An aspartate exposed on a helix stood out at this site, offering a charged hydrogen-bond acceptor beside a patch of small and aromatic side chains. The target was a C-type lectin domain-containing protein from Oreochromis, possibly just one domain of it, and the binder was a nanobody.

Target sequence: HDMKPKKQCPNGWTEYSNLCFIYVFHAMSWAQAQRNCDFMKANLASVHTFEEYKFVQHLIFNSTHASQQTWLGGSDAQENGYWFWIDGTQFRYTNWYWCPGQPNNDYFTSERCLQINSSGKCWDNKSCTNLLPSVCVKNIESFLGHSKA

Starting nanobody: QVQLVESGGGLVQAGGSLRLSCAASRRTSDLQFMAWFRQAPGKEREFVAKISWISGTTTYGDSVKGRFTISRDNAEYLVYLQMDSLKPEDTAVYYCAALYFYYSGGVLDFKWYWGQGTQVTVSS

Predicted complex (target, then binder):
């Protein structure tokens, strides 16, 4: 009698590990990018494992046909040198996806936001006002839905 | 300039509850998020919760999910943190924070502002 709810991402979002991801092509500052994700009930994306790192790189490459520079949800603007993910997940210092010599935690630098693919397939901290595309993430939701034809 | 005024900290027994509040002095549409962070002695500052001022969307740190609830009074620029099922591990100074957006050279940027912190102590 009861219809079993389906867990699926909205059209245009890519499912990974019970999360929904979307690549946003429009180049924006980190603040604009996070606001854009927030309007979609999402946050700029976090990365916690090598498998998640590979997925995010794959998403970027499939979307742009390149290793495009892209905003992720990391920032230390709240306290220099103390990185956190805007989606509330724990930032693990031992995740060494940083480009060589990064992050630059110099108190006087204005580079408080995390991007992927700056000088290579790695993370870099950059000025939060650079205009870049972004990846948003949100939790996958159950929907009582009918598959589209 | 933004000032954040916290209240509601104190001493409570494990299993108990506390409610923190914070008022933001700048009451403008530039306010994007209000948040709570905490710092225990000898530990890094930890994200606790945030609430979007625009959408009302809430986000929680892994260690507090299901026990803490962030909420807001949008019109009065107040944010609350309801802390239930408190544990000794929740003992920390809790900081209210606000993220404001502003334009810099035609590009949207942001700045965090911080309260002075309020002590929460959970006894076993």
């Amino acid at each position: 009698h009861d219809m079993k709810p389906k867990k699926q991402c909205p059209n245009g979002w890519t499912e990974y590990s019970n999360l929904c991801f979307i690549y946003v092509f429009h180049a924006m500052s980190w603040a604009q990018a996070q606001r854009n994700c927030d309007f979609m009930k999402a946050n700029l994306a976090s990365v916690h494992t090598f498998e998640e790192y590979k997925f995010v790189q794959h998403l970027i490459f499939n979307s742009t046909h390149a290793s495009q520079q892209t905003w992720l949800g990391g920032s230390d603007a709240q306290e220099n040198g103390y990185w956190f993910w805007i989606d509330g997940t724990q930032f693990r210092y031992t995740n060494w996806y940083w480009c060589p010599g990064q992050p630059n935690n110099d108190y006087f630098t204005s580079e408080r936001c995390l991007q992927i693919n700056s000088s290579g397939k790695c993370w870099d901290n950059k000025s939060c006002t650079n205009l870049l595309p972004s990846v948003c993430v949100k939790n996958i939701e159950s929907f009582l839905g009918h598959s589209k034809a | 300039q933004v000032q954040l005024v916290e209240s509601g900290g104190g001493l409570v027994q494990a299993g108990g509850s506390l409610r923190l509040s914070c008022a933001a002095s700048r009451r403008t549409s530039d306010l994007q998020f209000m948040a709570w962070f905490r710092q225990a002695p000898g530990k890094e500052r930890e994200f606790v919760a945030k609430i979007s001022w625009i959408s009302g969307t809430t986000t929680y740190g892994d260690s507090v999910k299901g026990r803490f609830t962030i909420s807001r009074d949008n019109a009065e620029y107040l944010v609350y943190l309801q802390m239930d099922s408190l544990k000794p591990e929740d003992t920390a100074v809790y900081y209210c924070a606000a993220l404001y957006f502003y334009y810099s050279g035609g590009v949207l940027d942001f700045k965090w502002y911080w309260g002075q912190g309020t002590q929460v102590t959970v006894s076993s």

All structures were computed, and each mutation's effect was inferred from how a model rated the interface, with nothing measured. Numbering runs sequentially along each chain, without an antibody scheme. Mutations always refer to the binder, and each trial was built on and compared with the incumbent, the best design up to that point.

## Trial 1: S55T/F101L

S55 in CDR2 hydrogen-bonded to target D38, while F101 in CDR3 packed against target A31 and R35. Changing both was expected to enhance affinity, and the variant became the incumbent.

T55 kept the hydrogen bond and added packing against target D38 and F39, whereas L101 only grazed the old ring's partners. Binder I54 also reached target R35. Threonine's extra methyl may have helped, but neither mutation was tested alone.

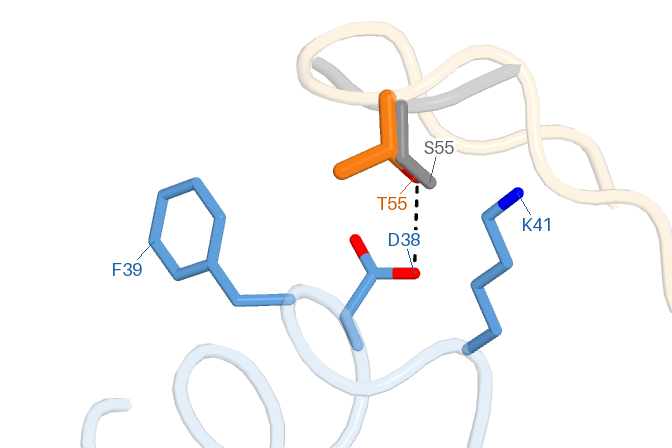
S55T beside target D38, F39 and K41, with the old side chain gray, the new one orange and target residues blue. Dashes in these pictures mark polar contacts in a single prediction; the text counts only contacts that most of the models share.

## Trial 2: F33G/S52P/T59I/D109N

F33 in CDR1 rested on target Q34, and S52 in CDR2 hydrogen-bonded to target D38. T59, also in CDR2, bonded to target N43 and lay against D87, while D109 in CDR3 touched target T129. The combination was a large predicted loss.

The model could no longer place the nanobody reliably. Proline and isoleucine both removed hydrogen-bonding hydroxyls, a plausible cost, though the blame could not be divided.

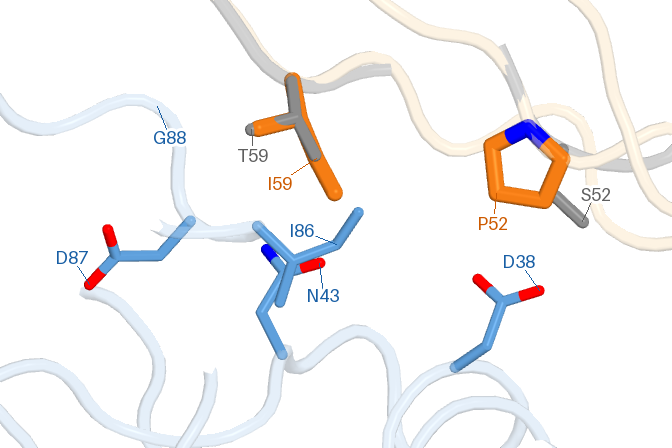
T59I and S52P overlaid on the incumbent's pose, near target D38, N43, I86, D87 and G88.

## Trial 3: V107F

V107 in CDR3 packed against T129 in a target loop. Phenylalanine here was expected to hurt badly.

No dependable binding mode emerged. The ring may have been too bulky for a spot that accommodated valine.

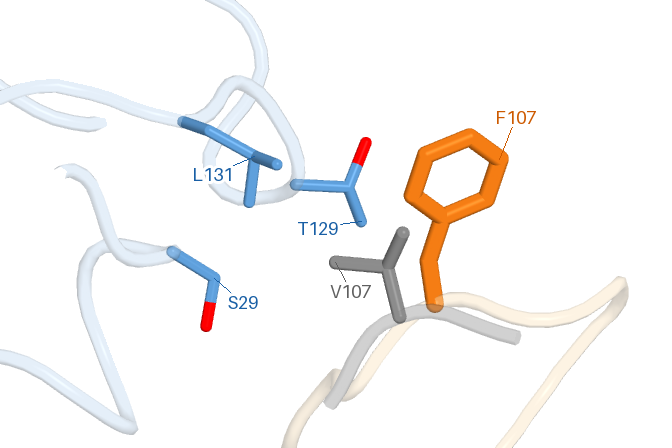
V107F with target S29, T129 and L131.

## Trial 4: F33L/S52Y/D109T/F110Y

F33, S52 and D109 contacted target Q34, D38 and T129, respectively. F110 in CDR3 nestled among target W30, A31, A77, C113 and C128. Together, these mutations were computed to be strongly unfavorable.

The complex became uncertain. Either tyrosine could have caused crowding, but no single mutation was isolated.

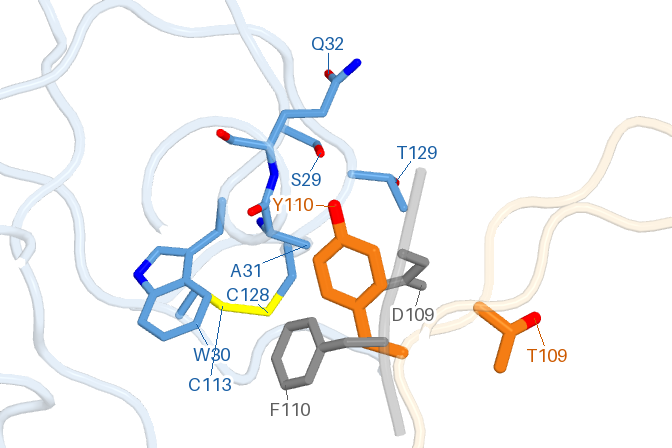
F110Y and D109T overlaid on the incumbent's pose, near target S29, W30, A31, Q32, C113, C128 and T129.

## Trial 5: Q32F/S52N/T59N/D109N

Binder Q32 in CDR1 only brushed target A31, Q34 and R35. S52 and T59 bonded to target D38 and N43, and D109 touched target T129. This set was expected to reduce affinity.

F32 packed along target Q34, R35 and D38. N52 kept the D38 bond, N59 bonded to the target's D87 backbone instead of N43, and N109 stayed on T129. However, binder T55 lost its D38 bond and I54 left target R35 and F39, so a looser CDR2 may have outweighed the new contacts.

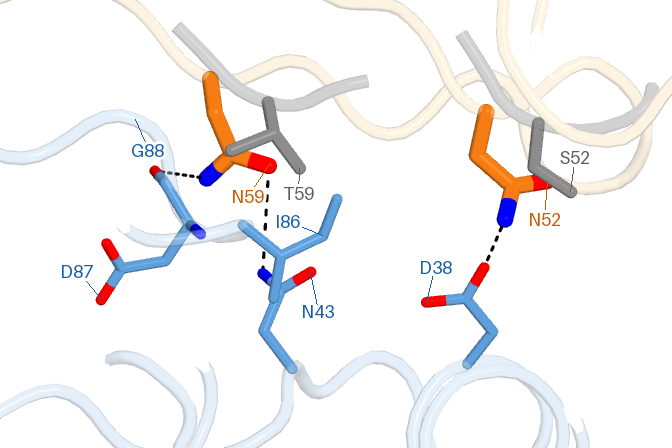
T59N and S52N near target D38, N43, I86, D87 and G88.

## Trial 6: Q32Y

This time binder Q32, with its light touch on the target helix, changed alone. Tyrosine gave a predicted gain and was carried forward.

Y32 packed against target Q34, R35 and D38, and hydrogen-bonded to D38 and to both the side chain and backbone of Q34. A ring tipped with a hydroxyl probably suited this polar surface by covering it while supplying a bonding partner.

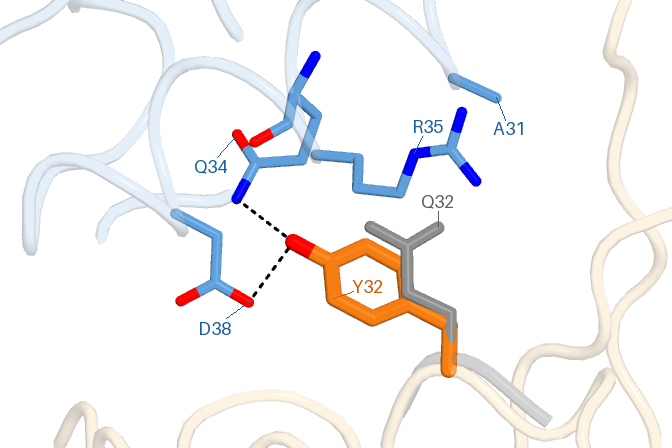
Q32Y against target A31, Q34, R35 and D38.

## Trial 7: F110Y

F110 occupied the pocket lined by target W30, A31, A77, C113 and C128. Adding just a hydroxyl was expected to reduce affinity sharply.

The prediction gave no trustworthy pose. This largely nonpolar pocket probably lacked room or a partner for the hydroxyl, which could also account for trial 4.

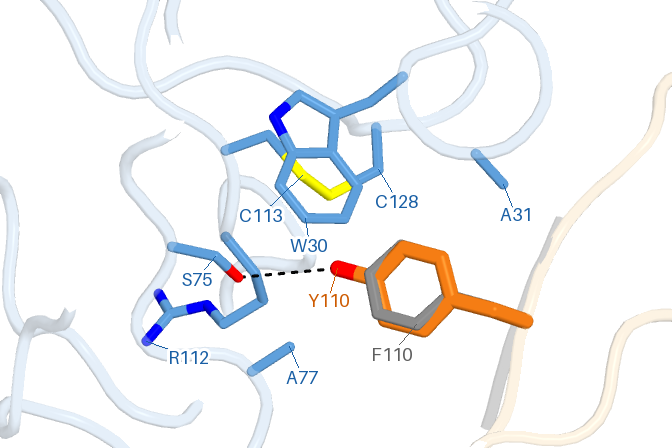
F110Y among target W30, A31, S75, A77, R112, C113 and C128.

## Trial 8: S52D/T59N/L101F/F110L

S52 and T59 bonded to target D38 and N43, L101 skimmed target A31 and R35, and F110 filled its pocket. The result was a steep predicted loss.

No reliable arrangement remained. D52 would have put a negative charge next to target D38, and L110 might have underfilled the pocket, but these were unseparated possibilities.

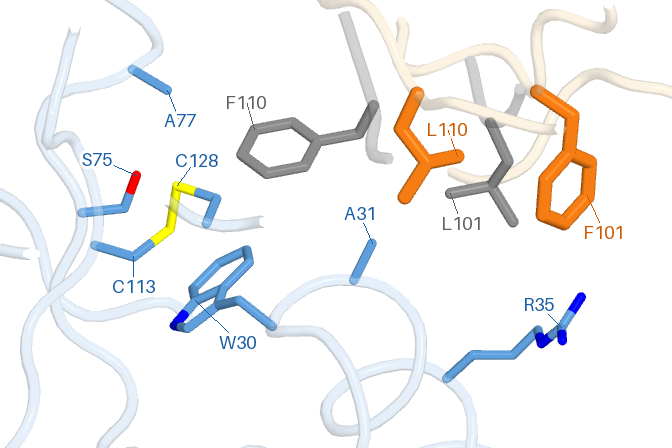
F110L and L101F overlaid on the incumbent's pose, near target W30, A31, R35, S75, A77, C113 and C128.

## Trial 9: S52R/L108V

S52 bonded to target D38. L108 in CDR3 packed on target Q32 and made a backbone hydrogen bond with target S29. The pair was computed to be highly unfavorable.

The nanobody's position was unresolved. Although arginine complements aspartate in charge, it may have been too long here, or valine's branching may have disturbed CDR3.

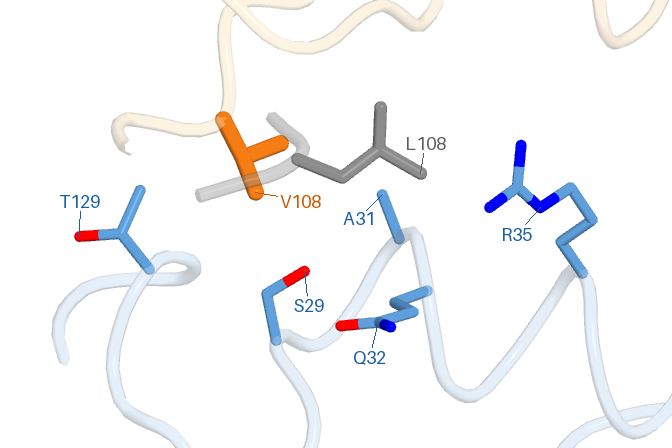
L108V overlaid on the incumbent's pose, near target S29, A31, Q32, R35 and T129.

## Trial 10: L108N/D109I

L108 met target S29 and Q32, and its neighbor D109 lay against target T129. Replacing both was expected to hurt considerably.

The model did not settle on a pose. Reversing the nonpolar and polar order just before F110 could have altered how the loop presented that ring.

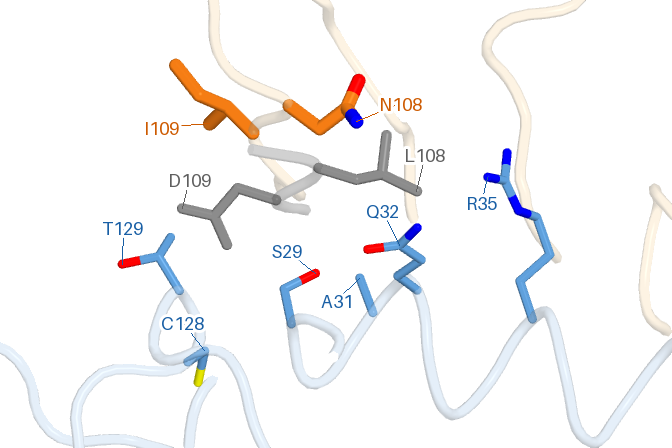
L108N and D109I overlaid on the incumbent's pose, near target S29, A31, Q32, R35, C128 and T129.

## Trial 11: L108T/W112Q

Along with L108, which contacted target S29 and Q32, this trial changed W112, a CDR3 residue covering target A77, Q78 and F84. A major predicted loss followed.

The docking was again unreliable. Both mutations traded hydrophobic bulk for smaller polar groups, probably weakening the packing.

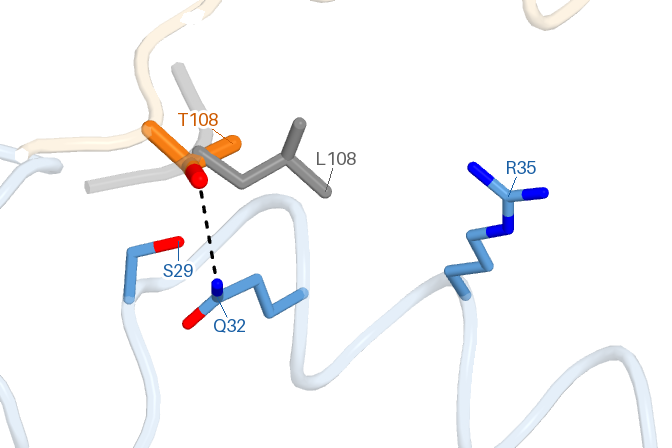
L108T beside target S29, Q32 and R35.

## Trial 12: W112A

Here W112 alone was trimmed, removing the ring that spanned target A77, Q78 and F84. Affinity was expected to fall substantially.

A112 touched only target Q78. Elsewhere, binder Y32 lost its bond to the target's Q34 backbone, and binder E44 and K50 stopped packing on target Y82 and I86. The tryptophan apparently supported the interface beyond its own patch.

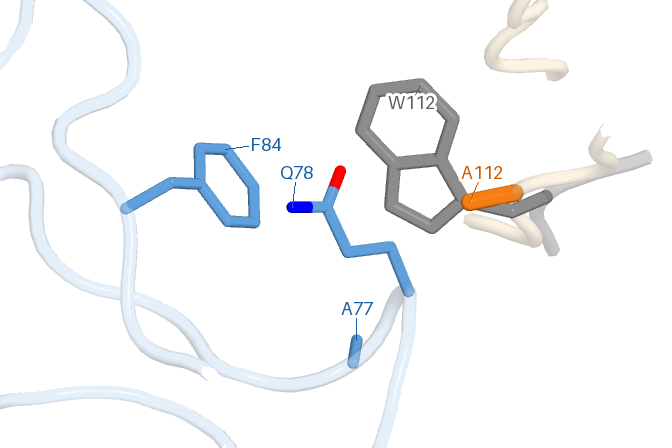
W112A with target A77, Q78 and F84.

## Trial 13: Y32E/S52R

Y32 bonded to target Q34 and D38 while packing along the helix, and S52 also bonded to D38. These mutations were computed to be very unfavorable.

No credible pose was found. Glutamate discarded the ring and may have repelled target D38, while arginine could again have crowded CDR2.

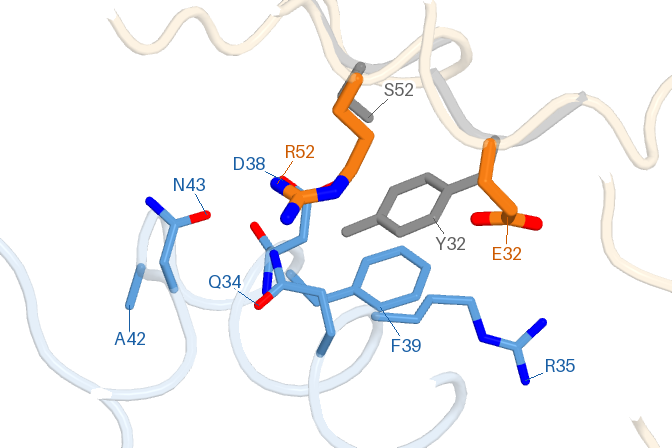
Y32E and S52R overlaid on the incumbent's pose, near target Q34, R35, D38, F39, A42 and N43.

## Trial 14: T57I/W112F

T57 in CDR2 made only glancing contact with target D38 and K41, while W112 covered target A77, Q78 and F84. The pair was expected to hurt.

I57 had no consistent partner. F112 held target Q78 and F84 but lost A77, and binder T55 lost its D38 bond. The smaller ring seemed a partial substitute for tryptophan, though T57I may have shared the cost.

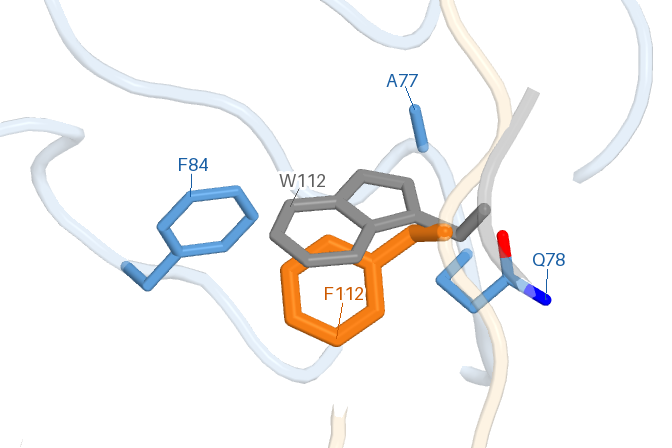
W112F with target A77, Q78 and F84.

## Trial 15: F33L/T55S/G56N/L101F

In the incumbent, F33 packed on target I86, and T55 bonded to target D38 and packed on D38 and F39. G56 in CDR2 had no stable contact, and L101 grazed target A31 and R35. The combination, which reversed both trial 1 mutations, was computed to be favorable and became the incumbent.

F101 packed on target A31 and R35 again, binder L108 gained A31, and S55 kept the D38 bond. L33 only brushed target I86, N56 found no steady partner, and Y32 lost its R35 packing and Q34 backbone bond. The contacts did not clearly explain the gain.

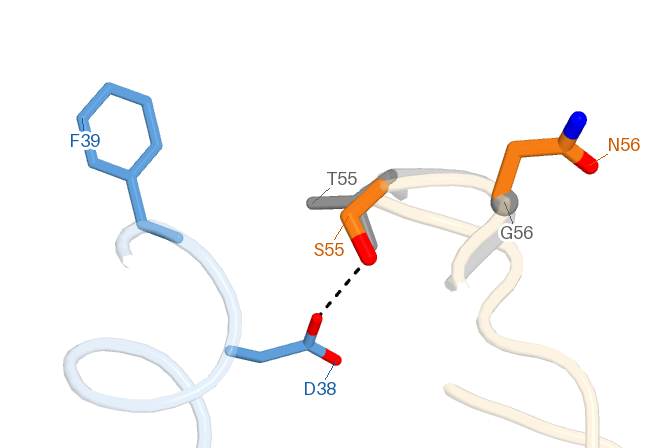
T55S and G56N near target D38 and F39.

## The overall best design

The trial 15 variant was best, with a confidently modelled interface and a large predicted gain over the start. Its net mutations were Q32Y/F33L/G56N.

Final nanobody: QVQLVESGGGLVQAGGSLRLSCAASRRTSDLYLMAWFRQAPGKEREFVAKISWISNTTTYGDSVKGRFTISRDNAEYLVYLQMDSLKPEDTAVYYCAALYFYYSGGVLDFKWYWGQGTQVTVSS

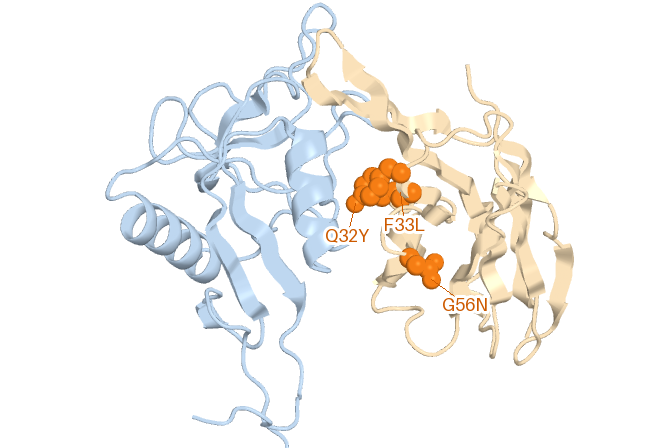
The whole final complex, with the target pale blue, the binder pale orange and side chains that differ from the start as orange spheres.

## What the target wanted

The predictions favored phenylalanine at binder position 110 in the target's W30 pocket, tryptophan at 112 over target A77, Q78 and F84, and tyrosine at 32 bonding to target Q34 and D38. Compact valine was preferred to phenylalanine at 107. Each of these preferences had support from a single mutation.

Less directly, they favored serine at 52 and serine or threonine at 55 as partners for target D38, and leucine at 108 against the helix. The unchanged binder residues R45, K50 and W114 added a salt bridge to target E79 and hydrogen bonds to target N43 and Q78, respectively.

The clearest things to avoid were a hydroxyl at 110, a bulky ring at 107 and a small side chain at 112. Charged or large residues at 52 and glutamate at 32 also looked unfavorable, though they were only tried alongside other mutations.